Side-chain substitutions in a minibinder against SUI1

The target is translation initiation factor SUI1 from Piroplasmida: MPLEFDITGVTDPFSHSGGSEKGRNNCSSNFVHIRNQQRNGRKSVTTVQGLQDTLDLKKVVRALKKEFSCNGTVISHPEYGPIIQLQGDKRHDVVNFLERENLCSSDQIRLHGA

The starting design is a 78-residue helical minibinder: SPEARRRAREIIRELVKYMDEDDAEKFRRMLAAGPLTLAQYERVIDVGEDYVILHQTPEYKRAGALLKELERLVKENQ

The site lies mainly on the target's strands and adjoining loops. It includes basic R39, R42 and K43, an uncharged patch around V45, N71, G72, T73, Q85 and Q87, and K65 on a nearby helix. All structures and outcomes described here are computed predictions, unverified by experiment. Each variant is built on and compared with the best design so far, called the reference, which is initially the starting design.

The first variant is E49→L. In the binder's third helix, E49 forms salt bridges with target R42 and K43. Once the substitution is made, the predicted interaction is undermined. No reliable bound arrangement emerges, probably because leucine cannot pair with these positive charges.

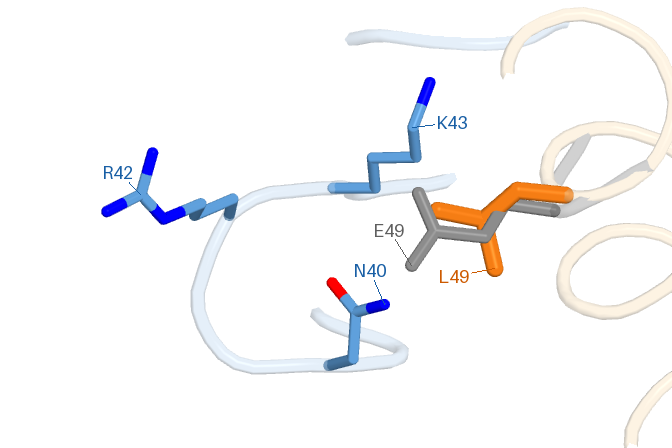
E49→L beside target N40, R42 and K43, with the old side chain gray, the new one orange and target residues blue. Here and below, any dashes link polar atoms that lie close in one sampled model; the discussion ignores those that don't recur across predictions.

I53→F alters a third-helix residue that rests against target R39, K43 and V45 and has a backbone hydrogen bond with R39. The computed outcome is a less stable complex. The binder's placement becomes uncertain, and the rigid ring may be too bulky here.

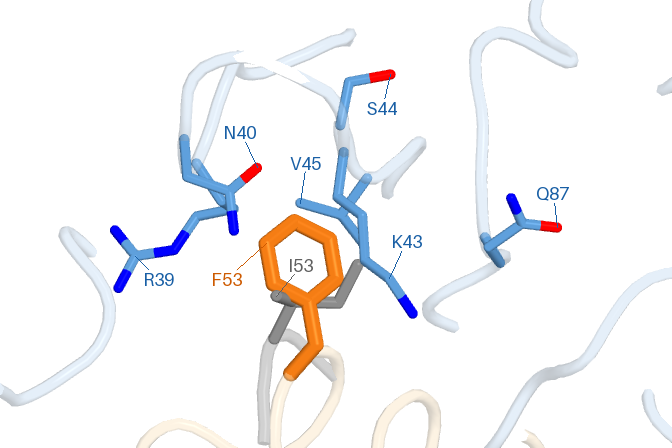
I53→F with target R39, K43 and V45.

I53→W + L54→I changes the same isoleucine and its neighbor, which contacts target V45, N71, G72, Q85 and L86. Modeling suggests that the pair loosens binding. The variant has no convincing position on the target; either tryptophan's size or isoleucine's branching near the backbone could be responsible.

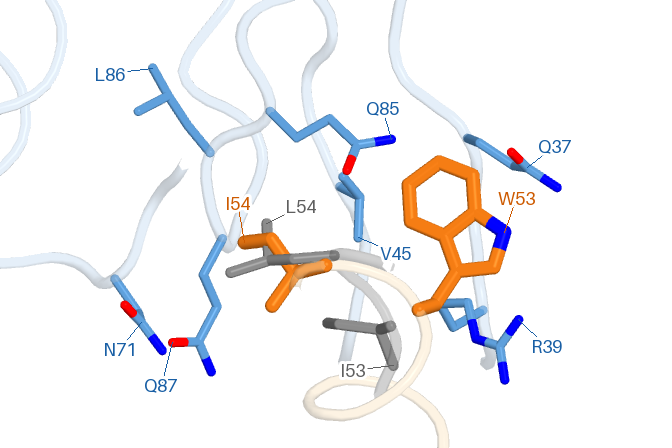
I53→W + L54→I with target R39, V45, N71 and Q85.

I53→H puts a polar ring where isoleucine meets target R39, K43 and V45. This is expected to make a worse binder. Its contacts cannot be assigned reliably, but histidine plausibly suits valine and the hydrocarbon stems of arginine and lysine less well.

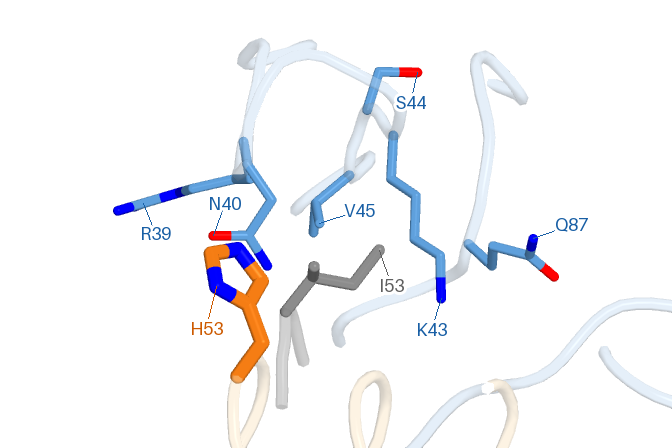
I53→H with target R39, K43 and V45.

D20→N replaces a binder loop residue that forms a salt bridge with target K65. With this change, the modeled interaction weakens. The docking becomes uncertain, and since asparagine is close to aspartate in size, the missing charge is the likely cause.

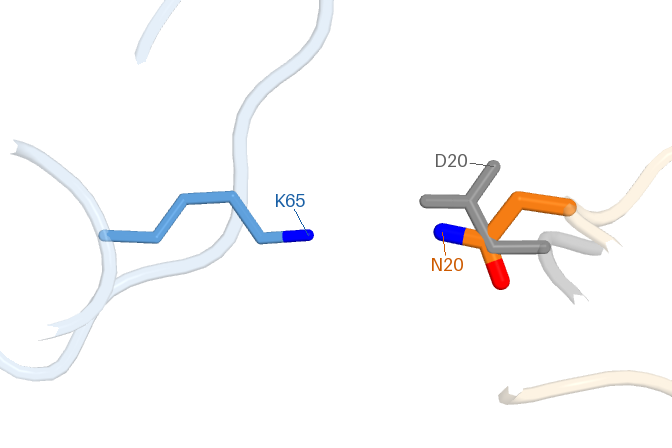
D20→N with target K65.

I53→A shortens the side chain lying against target R39, K43 and V45. The predicted result is a destabilized complex. No dependable binding geometry is found, perhaps because a methyl group cannot cover the surface that isoleucine does.

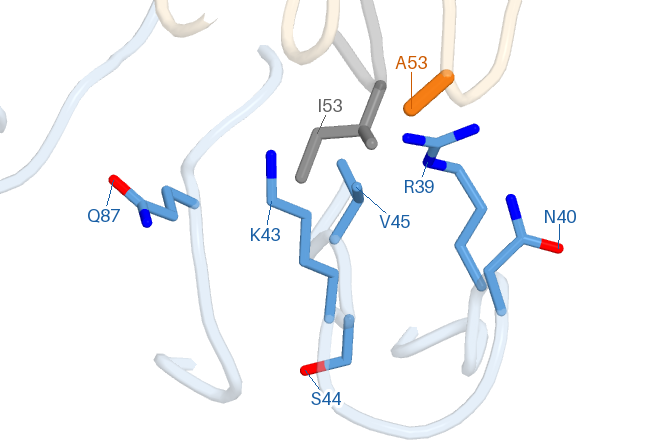
I53→A with target R39, K43 and V45.

L54→M replaces the leucine resting on target V45, N71, G72, Q85 and L86. The modeled complex suggests tighter binding, and this variant becomes the reference. Methionine lies against N71, G72, T73 and Q85, where its flexible, unbranched chain may follow the surface better. Elsewhere, binder D20 trades target K65 for a hydrogen bond to T73, while binder D22 pairs with K65.

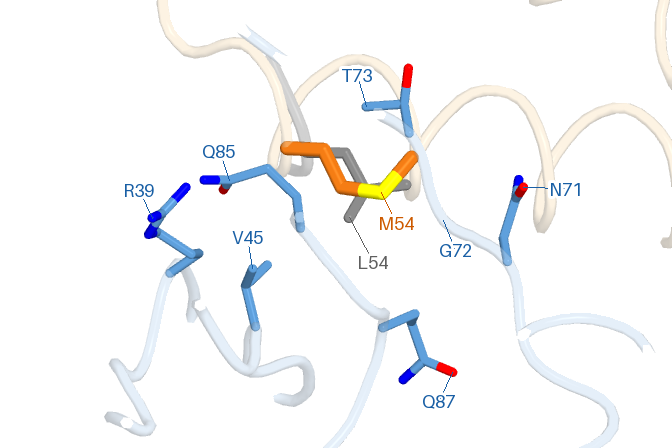
L54→M with target V45, N71, G72, T73 and Q85.

K61→E reverses a charge in the binder's fourth helix, at a position without lasting target contact. It makes for a poorer predicted binder. Glutamate has no steady partner either, so the contacts do not explain the result.

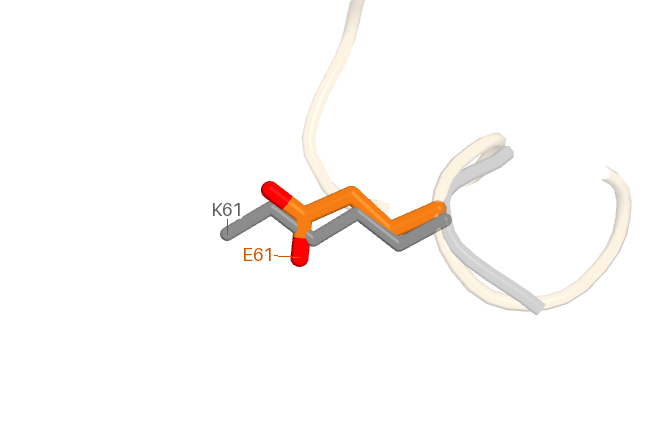
K61→E, with no target residue near enough to draw.

D20→S + E49→D alters the residue hydrogen bonded to target T73 and the one paired with target R42 and K43. Once both are made, the predicted interaction is severely undermined. The binder cannot be placed with confidence. Aspartate keeps the charge at 49 but may lack the reach, although the serine could equally be responsible.

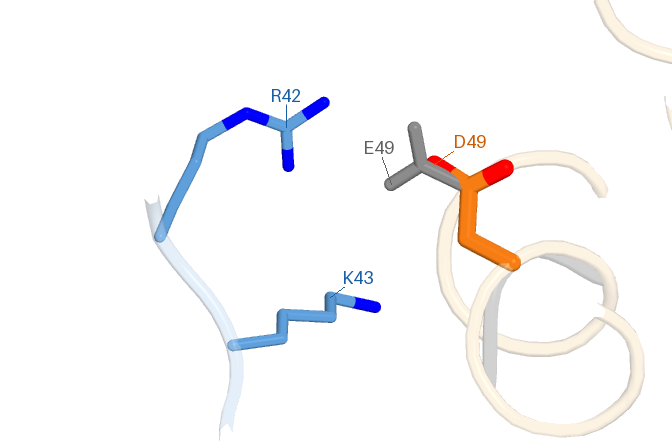
E49→D with target R42 and K43, the variant overlaid on the earlier design's pose.

R43→S + M54→L changes binder R43, which has no persistent target contact, and the methionine on target N71, G72, T73 and Q85. The computed outcome is a destabilized complex. Serine finds no regular partner, leucine resumes its original contacts, and binder D20 and D22 lose their links to target T73 and K65. Given the earlier single substitution at 54, the return to leucine is the likelier cause.

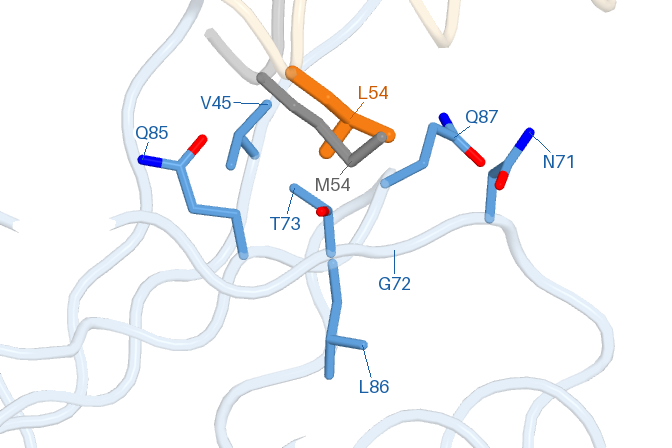
M54→L with target V45, N71, T73, Q85 and L86.

I53→L + K61→E changes the isoleucine on target R39, K43 and V45, along with the unengaged lysine. The model suggests essentially unchanged binding, and the reference stays. Leucine keeps the R39 and K43 contacts, including the backbone hydrogen bond, but loses V45; E61 remains unengaged. An aliphatic residue of similar size seems tolerated at 53, though opposing effects could be canceling.

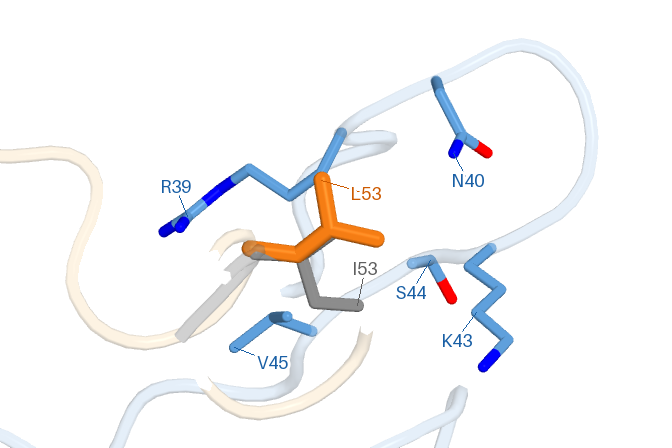
I53→L with target R39, K43 and V45.

D50→Q + M54→N replaces an aspartate that pairs with target K43 and touches N71 and Q87, together with the methionine on the uncharged patch. This makes for a far worse binder in the prediction. No trustworthy arrangement remains, which could reflect lost charge, lost nonpolar packing or both.

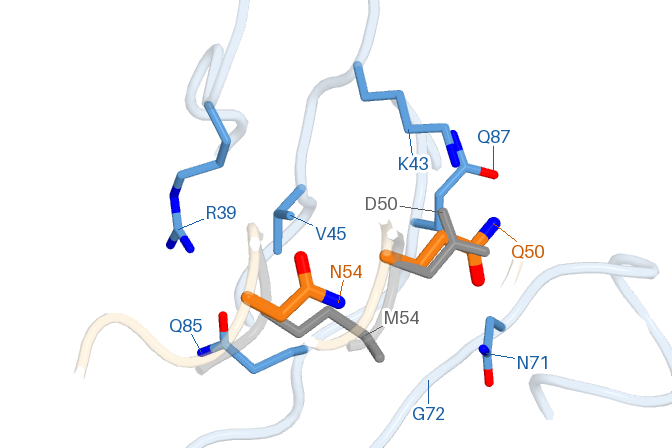
D50→Q + M54→N with target K43, V45, N71 and Q87, the variant overlaid on the earlier design's pose.

D22→Q + D50→T replaces the aspartates paired with target K65 and K43, respectively. With both in place, the computed interaction is greatly weakened. The bound position is again uncertain. Removing negative charge opposite the lysines is a plausible cause, but neither substitution is tested alone.

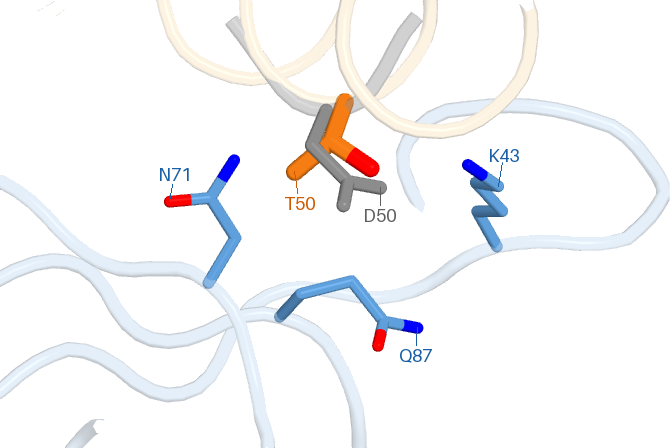
D50→T with target K43, N71 and Q87, the variant overlaid on the earlier design's pose.

D23→N + Q56→P changes a second-helix residue that forms a salt bridge with target K65 and a loop residue that leans on target R39. The predicted outcome is a much more stable complex, and this variant, which retains M54, becomes the reference. The binder shifts: its N23 hydrogen bonds to target N71, and P56 settles against target F14 and I75. Binder D50 also gains a hydrogen bond to N71, while D20 leaves target T73 and takes K65 back from D22. Proline may stiffen the loop while asparagine favors the new polar contacts, but their contributions cannot be separated.

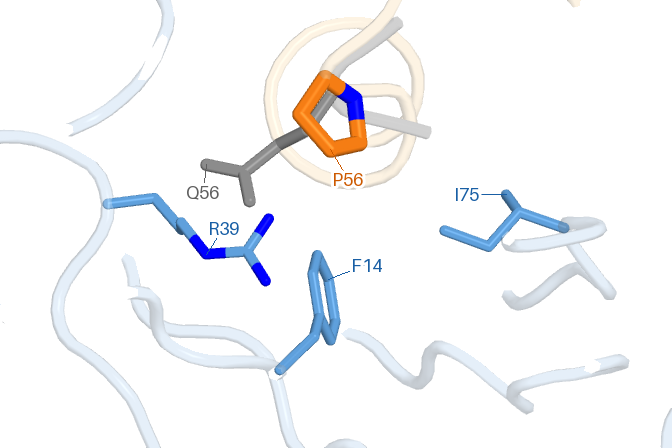
Q56→P with target F14, R39 and I75, the earlier binder overlaid on the variant's pose.

M54→F replaces a methionine that now touches target V45, N71, G72, T73, Q85 and Q87. Modeling suggests much looser binding than in the reference. No clear docking emerges, probably because a flat ring cannot adapt to this patch as methionine does.

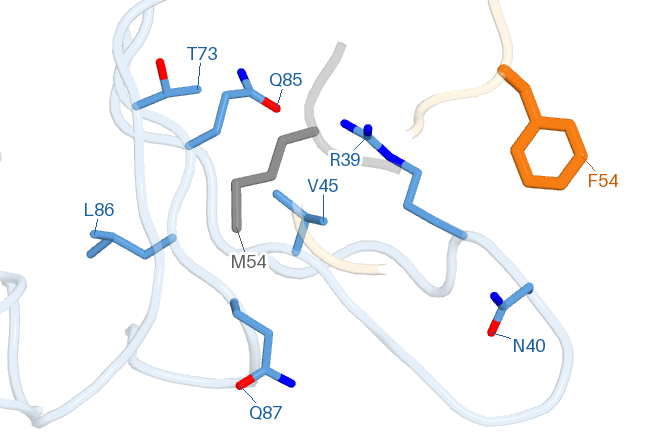
M54→F with target V45, T73, Q85 and Q87, the variant overlaid on the earlier design's pose.

H55→Q changes the binder loop residue resting on target T73. It is expected to make a far worse binder. Glutamine only grazes target P13, and the binder shifts, bringing its Y51 against target G72 and drawing P56 off target I75. The histidine ring may help seat the loop.

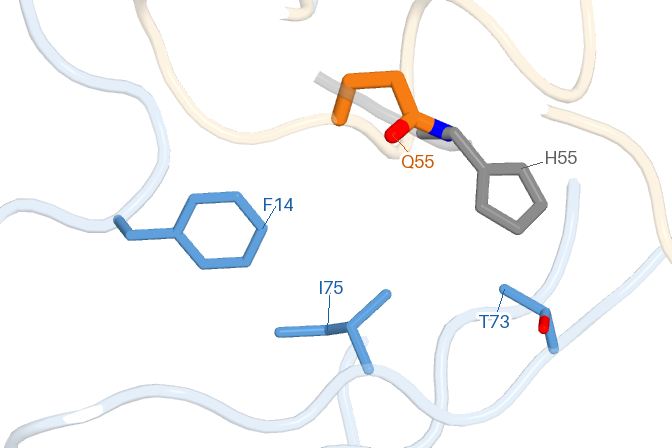
H55→Q with target F14, T73 and I75.

L38→R + K61→E alters positions in the binder's third and fourth helices, neither in sustained contact with the target. Once they are made, the predicted interaction is roughly preserved, and the reference stays. Neither new residue engages the target steadily. Binder P56 loses target I75, suggesting that this contact is dispensable.

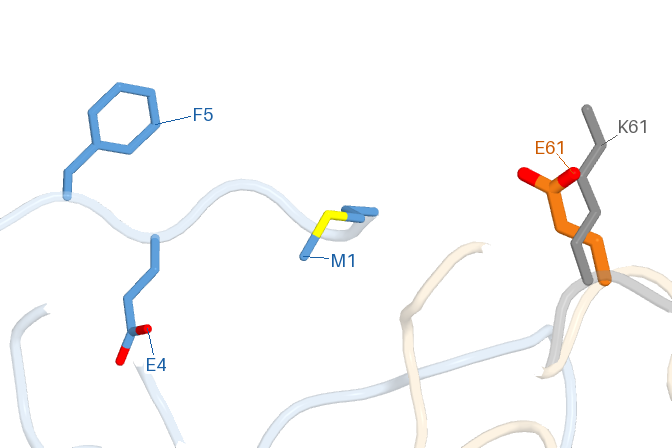
K61→E with target M1, E4 and F5.

The best design overall carries D23→N + L54→M + Q56→P and is predicted to bind far better than the start, with a confidently modeled interface: SPEARRRAREIIRELVKYMDEDNAEKFRRMLAAGPLTLAQYERVIDVGEDYVIMHPTPEYKRAGALLKELERLVKENQ

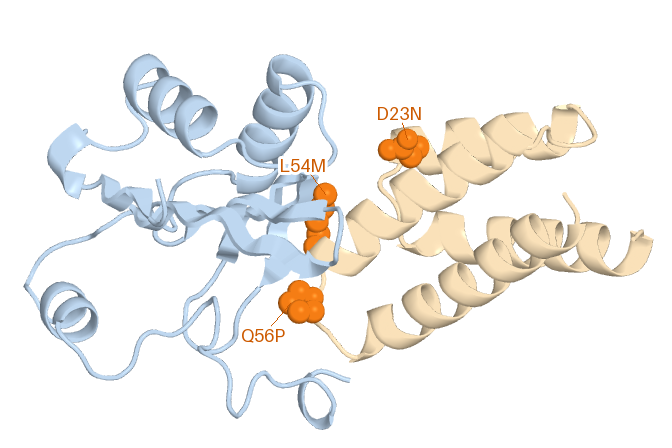
The whole final complex, with the target pale blue, the binder pale orange and the side chains that differ from the start as orange spheres.

The predictions favor a binder that meets this target's basic residues with acidic ones. Binder D46, E49 and D50 gather around target K43, E49 also reaches R42, and D20 pairs with K65. Single substitutions support the charges at 20 and 49; the evidence for D50 comes from paired changes, and D46 is untested. Target N71 takes hydrogen bonds from binder N23, D50 and Y51.

At the center, the favored side chains are nonpolar and of moderate size: isoleucine, or possibly leucine, at 53 against target R39 and K43, and flexible methionine at 54 on the uncharged patch. The following loop does best with H55 on target T73 and P56 near target F14, the proline being supported only together with N23. The predictions argue against aromatic rings at 53 or 54, alanine at 53, glutamine at 55, and neutralizing the acidic residues at 20, 49 and probably 50.